# Antibody Fv design against a Halobacteriales ester cyclase

The target was an ester cyclase from Halobacteriales, possibly a single domain of the full protein. Its site was a largely helical surface, bordered by loops, where glutamates lay among methionines and other nonpolar residues. All structures were computer models, and effects on binding were predicted from them rather than measured.

Target sequence: MTPQTLTTENHEIAERVFTDLLDGHDLALIPDLYAADCALYGMTGPEPIDREEYETFLSMYFEAFPDLSFEIEETISDGDRVGVRWTSRGTHTGELMDLPVTGKPVTVTGLSFIHIDGGMITAVYNNHDRLGLLEQLGAIPDSPRKMVGFVLGQLRGRLARR

Starting Fv: VH: EVQLVESGGGLMRPGGSLKLSCAASGFIFGMFDMSWVRQTPEKRLEWVAYISYSGSIKYYADTEKGRFTISRDNAKNTLYLQLSSLKIEDTAMYYCVRELRSTRSFSYWGQGTSVTVSS VL: DIKMTQSPSSMYASLGERVTFTCKASQDISNYLSWFQQRPGKSPKTLIYRASSLKDGVPSRFSGSGSGQDYSLTISSLEYEDMGVYFCLQTHEIPYTFGGGTKLELK

Predicted starting complex, target first:
């Protein structure tokens, strides 16, 4: 297999992630695309998650944002590495952890760095605008005035305790 | 590694109450739906109750309706089953199970805790 | 409630033999069918989910098949460690219901 052919095949695998899995909400593709021992970074915190945790993570977001979509803005492919810059959009109409349903539209950008070996994804290094998401949902302050109110609310909560 | 450790079982008389606990580790507990399943002395498996990852949605088998309450504390990584108005037929090994939401499957089982109800 | 029927309740097989378990649902369950193994004295262990998907870490000699109301679990070449009881479960609708199990014994 030539280096150009391998890069083309890995690029196509990464594209299927964004078009079929993420944009198409087709969770059944996870065992077809991801190695059983894959590690996914940047999804929930500093520790990687496994394939079953990733499936559950995506399921939660697809339920919270049933119209969640993903658009590839650009890619860079070199052998067994694929980098993807993407934009995601959705409307918050379902439950997401302890956040009340807001009905708000969101736009989130991110970067994913994907490792592929033997035609299967072995690692993903993900980084996306979590702060921007929370601000758009109204879960954290997005202005100096709201920040002051948030801090004062936190201080009142502490002082109201016995 | 994923671990699910049940506790709180014991010997009870009919009409009594028990609270079972399941301590979870090795995974992000607050992301996973959970169920309780019991195995009778005749070795039959019976689904008992389900709780969604946030705790907002709960389902119960008809035989446990009104007597059992499933709950969770995601800050403590713990699943609970409150058994009330116990009957002899509630005698079983009680397992907590981690569900995989997209396939509606049980991905991991605990070791079980024994509940015996006898007069 | 969806009734899950496993027959026979027991079967005997020799090491290396191909073994097939069956599970029949009282209605279409759209492949929301799982298989579990319970070895003597142990808790159940998931083998197959969604009728045919092998759980990570389960040996490749196990496979699942079927659709609609009729489902099968196959062990391609029986090993000593495969002795135990095999259960099916439907999760198509609440209440989730298990089959009665099939005990596999060494001939």
């Amino acid at each position: 297999m030539t280096p150009q052919t391998l890069t083309t095949e890995n690029h196509e695998i990464a594209e299927r992630v964004f078009t079929d899995l993420l944009d198409g909400h087709d969770l059944a593709l996870i065992p077809d695309l991801y190695a059983a021992d894959c590690a996914l970074y940047g999804m929930t915190g500093p520790e990687p998650i496994d394939r079953e945790e990733y499936e559950t993570f995506l399921s939660m977001y697809f339920e919270a944002f049933p119209d969640l979509s993903f658009e590839i803005e650009e890619t860079i492919s070199d052998g067994d590495r694929v980098g993807v810059r993407w934009t995601s959009r959705g409307t918050h109409t379902g439950e997401l952890m302890d956040l009340p349903v807001t009905g708000k539209p969101v736009t989130v950008t991110g970067l994913s760095f994907i490792h592929i070996d033997g035609g299967m994804i072995t690692a993903v290094y993900n980084n996306h605008d979590r702060l921007g998401l929370l601000e758009q949902l109204g879960a954290i302050p997005d202005s100096p005035r709201k920040m002051v109110g948030f801090v004062l609310g936190q201080l009142r909560g502490r002082l109201a305790r016995r | 590694e994923v671990q699910l450790v049940e506790s709180g079982g014991g010997l009870m008389r009919p009409g009594g109450s028990l609270k079972l606990s399941c301590a979870a580790s090795g995974f992000i507990f607050g992301m996973f739906d959970m169920s309780w399943v019991r195995q009778t002395p005749e070795k039959r498996l019976e689904w008992v109750a389900y709780i969604s990852y946030s705790g907002s949605i709960k389902y119960y088998a008809d035989t446990e309706k009104g007597r059992f309450t499933i709950s969770r504390d995601n800050a403590k990584n713990t699943l609970y089953l409150q058994l009330s108005s116990l009957k002899i037929e509630d005698t079983a090994m009680y397992y907590c199970v981690r569900e995989l939401r997209s396939t509606r499957s049980f991905s991991y089982w605990g070791q079980g805790t024994s509940v015996t109800v006898s007069s | 409630d969806i009734k899950m029927t496993q027959s026979p309740s027991s079967m005997y097989a020799s090491l290396g033999e191909r073994v097939t378990f069956t599970c029949k649902a009282s209605q279409d369950i759209s492949n929301y069918l799982s298989w579990f193994q319970q070895r003597p004295g142990k808790s159940p262990k998931t083998l197959i989910y969604r009728a045919s998907s092998l759980k990570d870490g389960v040996p490749s000699r196990f496979s699942g098949s079927g659709s609609g109301q009729d489902y099968s679990l196959t062990i391609s070449s029986l090993e000593y460690e495969d002795m135990g009881v095999y259960f099916c479960l439907q999760t198509h609708e609440i209440p989730y219901t298990f089959g009665g199990g099939t005990k596999l014994e060494l001939k």

Numbering is sequential along each chain and follows no antibody scheme. Each variant was made from the working design, the best so far, and compared with it.

## 1. Heavy-chain R101E and light-chain K55N

The variant with heavy-chain R101E and light-chain K55N, modelled with the target, was seemingly a far weaker binder. R101 in CDR-H3 had formed a salt bridge with target E63, and K55 in CDR-L2 another with target E52. The variant could not be placed reliably. Removing two positive charges and adding a negative one probably suited this acidic surface poorly, though neither swap was tested alone.

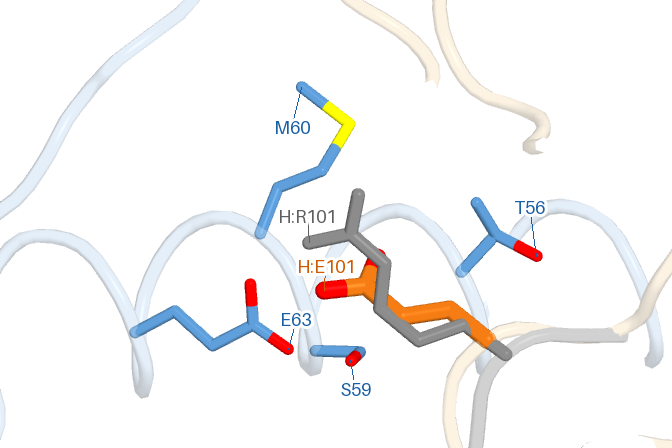
Heavy-chain R101E overlaid on the earlier pose near target T56, S59, M60 and E63, with the old side chain gray, the new one orange and target residues blue. Each close-up shows one of several predicted models, with close polar atoms joined by dashes; the text follows the consensus of the predictions, so the two can differ.

## 2. Heavy-chain F27G and S56G

Heavy-chain F27G with S56G was a probable impairment to binding. In CDR-H2, glycine lost the hydrogen bond from S56 to target E95. In CDR-H1, position 27 only grazed target E53 before and after, but nearby packing shifted: heavy-chain I28 moved from target T44 to E53, and heavy-chain F32 reached target E52. The lost bond or looser loops may have been responsible.

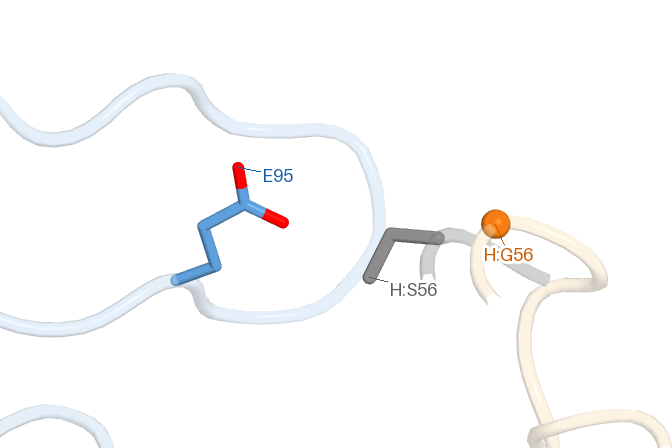
Heavy-chain S56G beside target E95.

## 3. Heavy-chain S54T

After heavy-chain S54T, the binder showed a predicted gain in affinity over the working design. In CDR-H2, serine had hydrogen-bonded to target E95, whereas threonine packed against target M97. Threonine adds a methyl group while keeping a hydroxyl, which plausibly suited a spot between a methionine and a glutamate. The swap was carried forward.

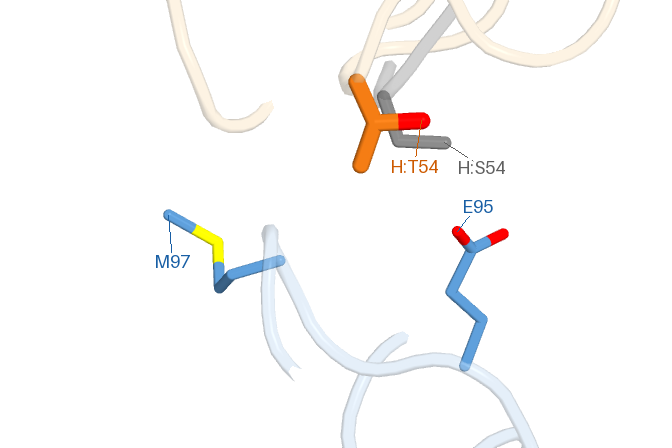
Heavy-chain S54T with target E95 and M97.

## 4. Heavy-chain M31R

Of the working design and the heavy-chain M31R variant, the better predicted binder was the working design, by a wide margin. M31 in CDR-H1 had rested against target E53 and M60, and arginine yielded no dependable model of the complex. Despite the nearby glutamate, a charged group was probably costly to bury in this partly nonpolar spot.

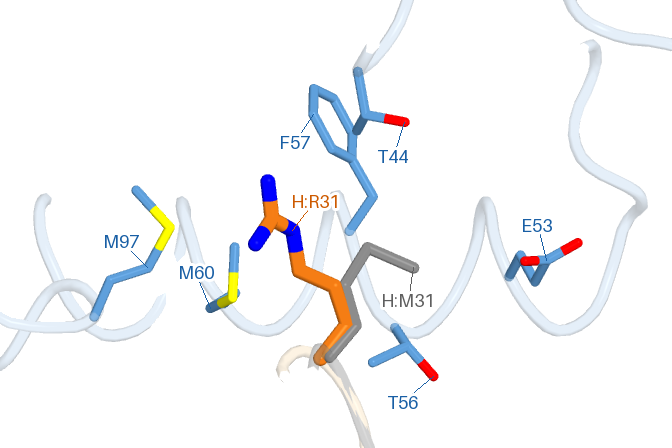
Heavy-chain M31R among target T44, E53, T56, F57, M60 and M97.

## 5. Heavy-chain S107V and Y108F

Heavy-chain S107V with Y108F was predicted to hinder binding greatly. Each swap removed a hydroxyl from CDR-H3. The hydrogen bond from S107 to target E52 dwindled to a glancing contact, position 108 lost its faint touch on E52, and heavy-chain L100 stopped packing there too. The pair likely left that carboxylate short of polar partners.

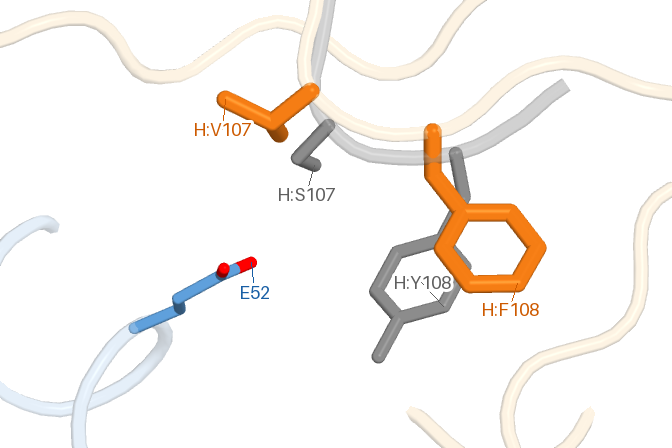
Heavy-chain S107V and Y108F near target E52.

## 6. Heavy-chain Y53Q and S102E

The heavy-chain Y53Q and S102E variant appeared, in modelling, to be a much weaker binder. Y53 in CDR-H2 had packed against target M60 and M97 and hydrogen-bonded to the M97 backbone. S102 in CDR-H3 had touched and hydrogen-bonded to target E55. No trustworthy pose emerged. Losing the ring, setting a glutamate beside E55, or both could explain this.

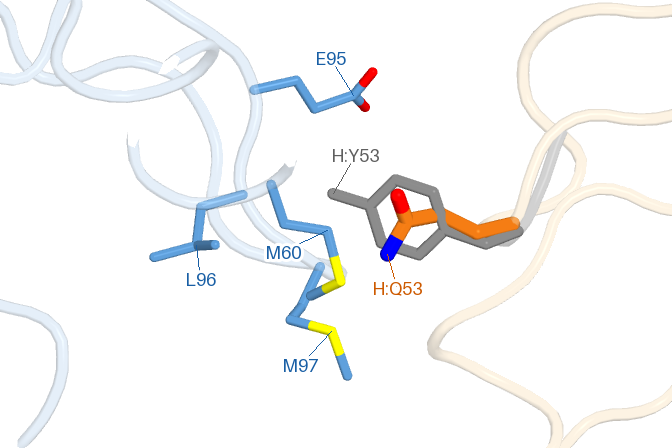
Heavy-chain Y53Q overlaid on the earlier pose near target M60, E95, L96 and M97.

## 7. Light-chain D56E

Light-chain D56E came out as a probable setback for binding. Aspartate in CDR-L2 had formed a salt bridge with target R51, while the longer glutamate lay against target A36 instead. Heavy-chain M31 and R101 gained packing on target T56 and S59, respectively. The swap may have kept a charge while depriving it of a partner.

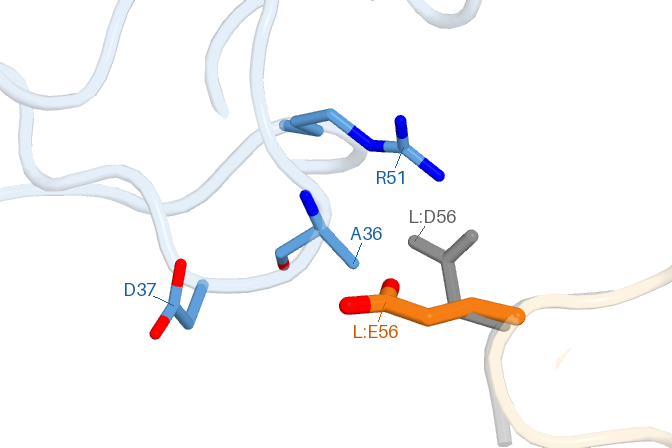
Light-chain D56E with target A36, D37 and R51.

## 8. Heavy-chain Y53W

With heavy-chain Y53W, the binder was expected to lose affinity relative to the working design. Tryptophan kept the packing on target M60 and, along with heavy-chain M31, reached target T56. However, it gave up both the packing on target M97 and the hydrogen bond to its backbone. Tyrosine's ring and hydroxyl together seemed to fit that loop better.

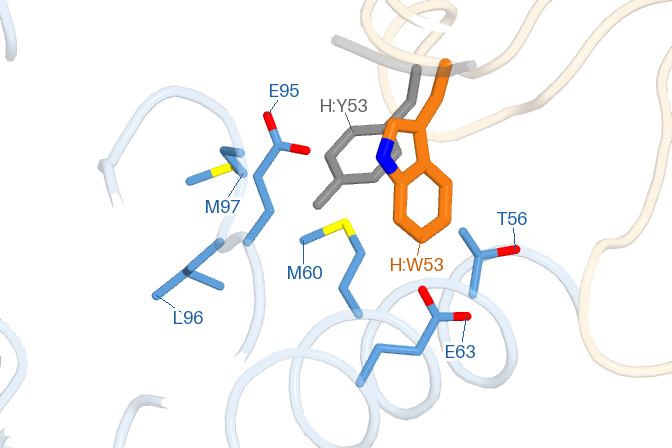
Heavy-chain Y53W among target T56, M60, E63, E95, L96 and M97.

## 9. Heavy-chain L100Y

Between the working design and the heavy-chain L100Y variant, the predictions strongly favored the working design. Like leucine, tyrosine at this CDR-H3 position packed against target E52 and E55, and it added a hydrogen bond to E52. Heavy-chain M31 gained contact with target T56, while heavy-chain S102 lost its packing on E55. The ring may have crowded the loop, but the contacts did not explain so large a drop.

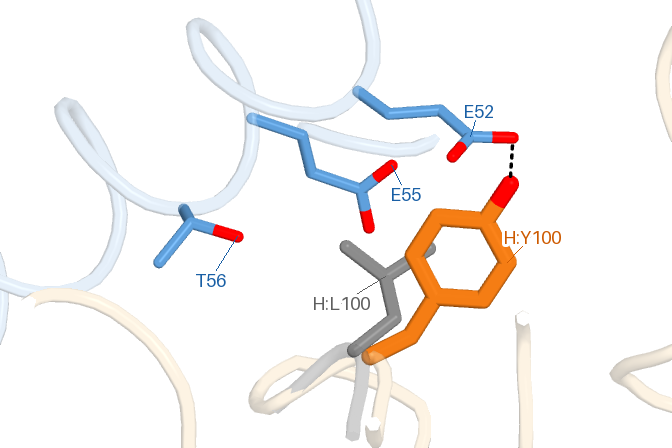
Heavy-chain L100Y with target E52, E55 and T56.

## 10. Heavy-chain F27L

For this binder, heavy-chain F27L hindered predicted binding. Both side chains only brushed target E53. Heavy-chain M31 picked up packing on target T56 and heavy-chain T54 a hydrogen bond to target E95, so the contacts offered no reason for the decline. Since the glycine variant also fared worse, phenylalanine may have supported the shape of CDR-H1.

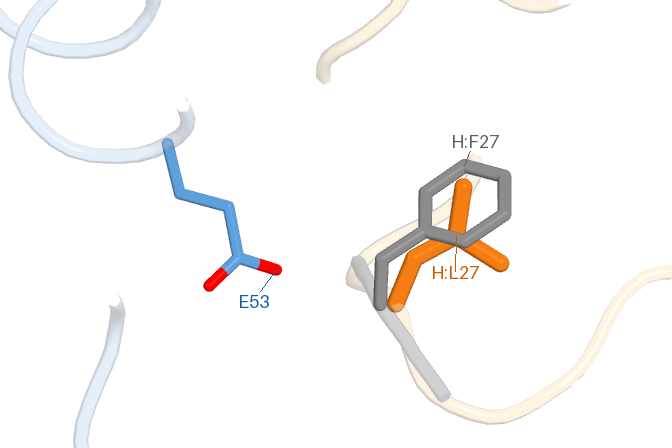
Heavy-chain F27L near target E53.

## 11. Heavy-chain R98N and light-chain D56T

Modelled with the target, the variant carrying heavy-chain R98N and light-chain D56T looked like a weaker binder. R98 in CDR-H3 had formed a salt bridge with target E52, but asparagine made no lasting contact. Light-chain T56 reduced the salt bridge with target R51 to a hydrogen bond. Heavy-chain T54 gained a bond to target E95, which apparently did not offset the two lost charge pairs.

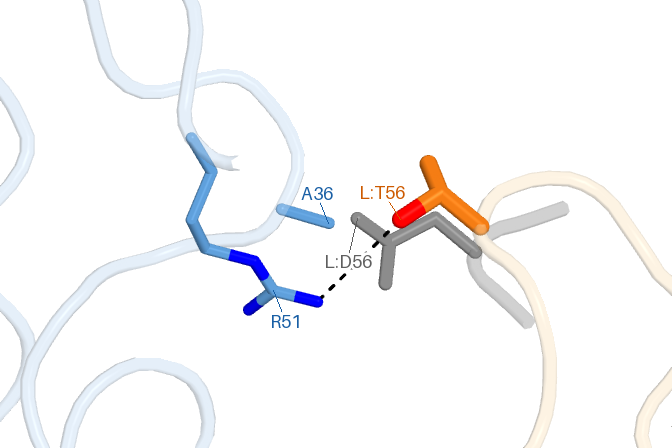
Light-chain D56T with target A36 and R51.

## 12. Heavy-chain R98H and light-chain D56Y

Heavy-chain R98H with light-chain D56Y was a probable severe impairment to binding. Both residues that had formed salt bridges, with target E52 and R51 respectively, were replaced by rings, and the model settled on no convincing pose. Histidine is shorter than arginine and mostly neutral, so it was probably a poor substitute, though the tyrosine could also have contributed.

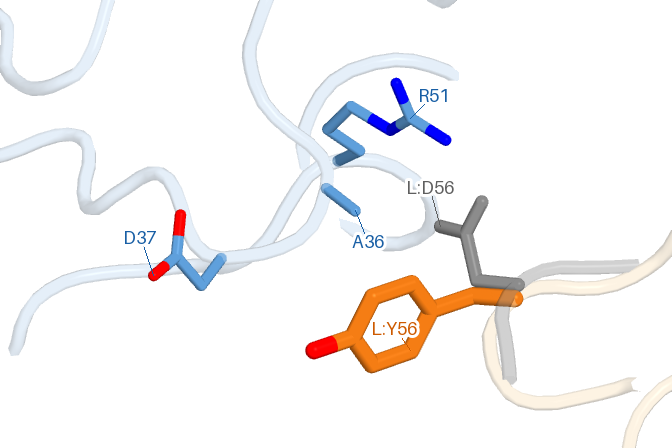
Light-chain D56Y overlaid on the earlier pose near target A36, D37 and R51.

## 13. Heavy-chain M31V and light-chain D56W

After heavy-chain M31V and light-chain D56W, computed affinity fell far below that of the working design. The residues replaced had packed against target E53 and M60 and paired with target R51, respectively. The variant's placement was too uncertain to reveal new contacts. Valine may have been too short to reach M60, or tryptophan too bulky beside R51.

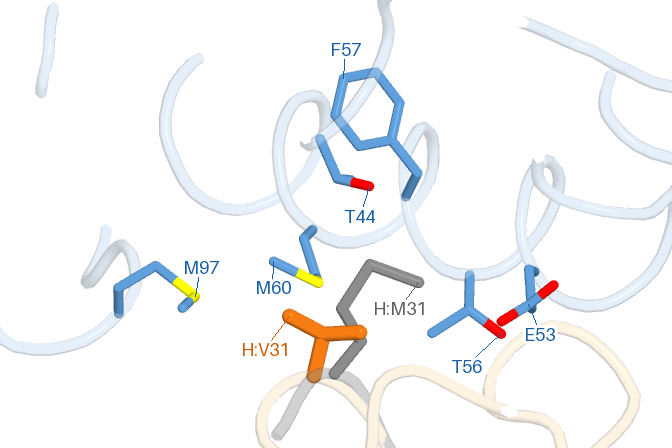
Heavy-chain M31V overlaid on the earlier pose near target T44, E53, T56, F57, M60 and M97.

## 14. Heavy-chain F32H

Of the heavy-chain F32H variant and the working design, the latter was by far the better predicted binder. F32 in CDR-H1 had lain against target E53 and T56, and histidine left no reliable bound model. A smaller, more polar ring presumably packed less well against this helix.

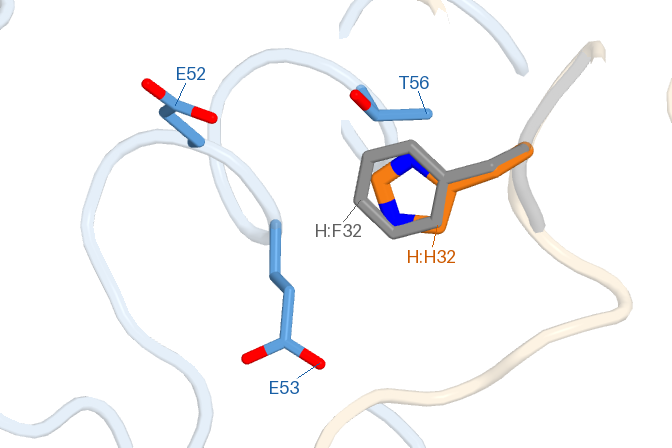
Heavy-chain F32H overlaid on the earlier pose near target E52, E53 and T56.

## 15. Light-chain D56Q

Light-chain D56Q was predicted to be roughly neutral for binding. Glutamine gave up the salt bridge with target R51, but packed against target A36 and hydrogen-bonded to its backbone. Heavy-chain T54 also bonded to target E95. The salt bridge therefore seemed replaceable, perhaps because an amide, unlike glutamate's carboxylate, can donate a hydrogen bond. The working design kept D56.

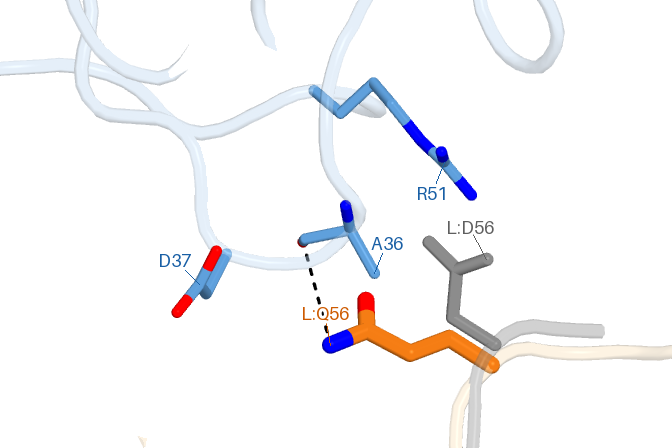
Light-chain D56Q with target A36, D37 and R51.

## 16. Heavy-chain M31W

The heavy-chain M31W variant, modelled in complex with the target, was seemingly a stronger binder. Tryptophan kept methionine's contacts with target E53 and M60 and extended to T44, I49, F57 and M97. Heavy-chain I28 lost its packing on T44, while heavy-chain T54 gained packing on target E95. The broad ring probably filled a largely nonpolar recess that suited neither charged arginine nor, perhaps, small valine. It joined T54 in the working design.

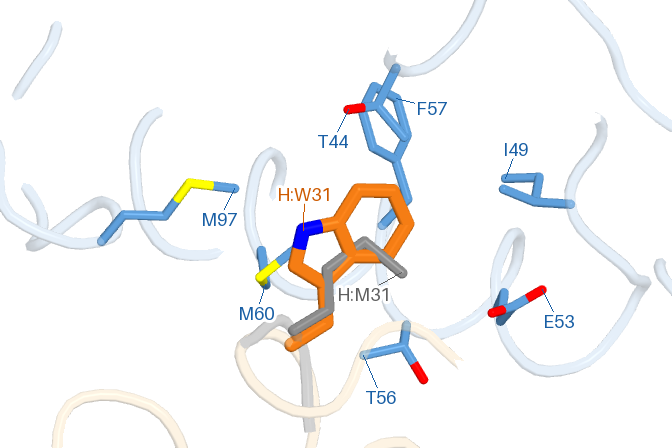
Heavy-chain M31W among target T44, I49, E53, T56, F57, M60 and M97.

## 17. Heavy-chain S52R and S107R

Heavy-chain S52R with S107R was a probable improvement in binding. In CDR-H2, S52 had made no stable contact, whereas arginine formed salt bridges with target E63 and E95. In CDR-H3, S107 by then only skimmed target E52, and arginine both packed against it and formed a salt bridge, while light-chain K55 lost its own bridge to E52. Long, positive side chains plausibly suited these glutamates, though neither swap could be credited alone. Both were kept.

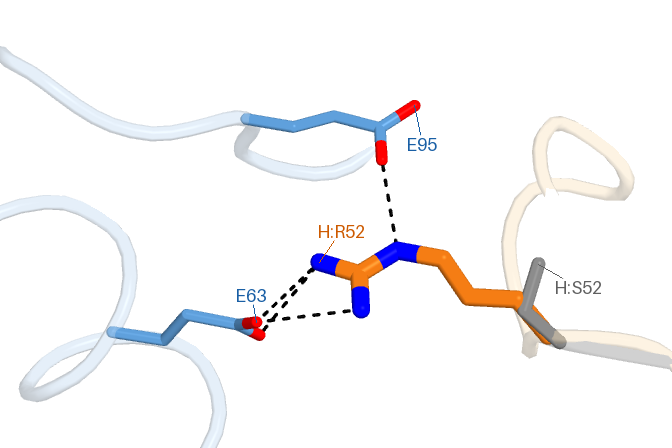
Heavy-chain S52R with target E63 and E95.

## The final design

The best design overall carried heavy-chain M31W, S52R, S54T and S107R, with the light chain unchanged. It had a confidently modelled interface and was predicted to bind far better than the starting Fv.

Final Fv: VH: EVQLVESGGGLMRPGGSLKLSCAASGFIFGWFDMSWVRQTPEKRLEWVAYIRYTGSIKYYADTEKGRFTISRDNAKNTLYLQLSSLKIEDTAMYYCVRELRSTRSFRYWGQGTSVTVSS VL: DIKMTQSPSSMYASLGERVTFTCKASQDISNYLSWFQQRPGKSPKTLIYRASSLKDGVPSRFSGSGSGQDYSLTISSLEYEDMGVYFCLQTHEIPYTFGGGTKLELK

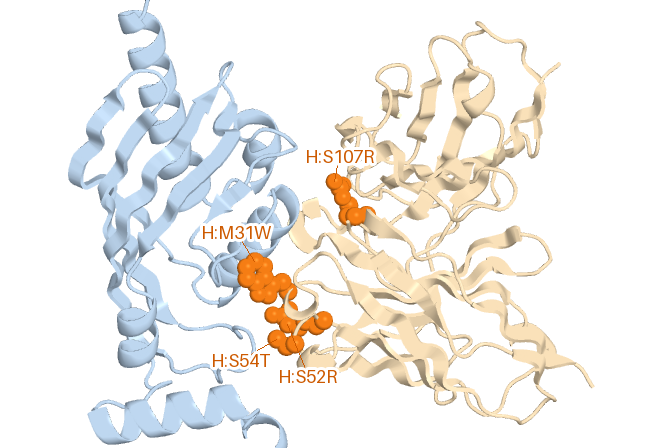
The final complex, with the target pale blue, the binder pale orange and side chains that differ from the start shown as orange spheres.

## What the target wants from a binder

The predictions favored nonpolar packing around target F57, M60 and M97. On the heavy chain, this meant a large hydrophobic ring at 31, phenylalanine at 32 against target E53 and T56, tyrosine at 53 to bond with the M97 backbone, and threonine at 54.

They also favored positive or hydrogen-bonding partners for the target's glutamates, although that evidence came largely from paired swaps. Heavy-chain R98 and R107 met target E52, R52 and R101 met target E63, and R52, T54 and S56 met target E95. Heavy-chain L100 and S102 covered target E55. Light-chain position 56 accepted aspartate or glutamine.

The models argued against adding acidic residues near the glutamates or removing their polar partners. On the heavy chain, they also disfavored arginine at 31, histidine at 32, bulkier rings at 53 and 100, and shrinking F27, even though it scarcely met the target.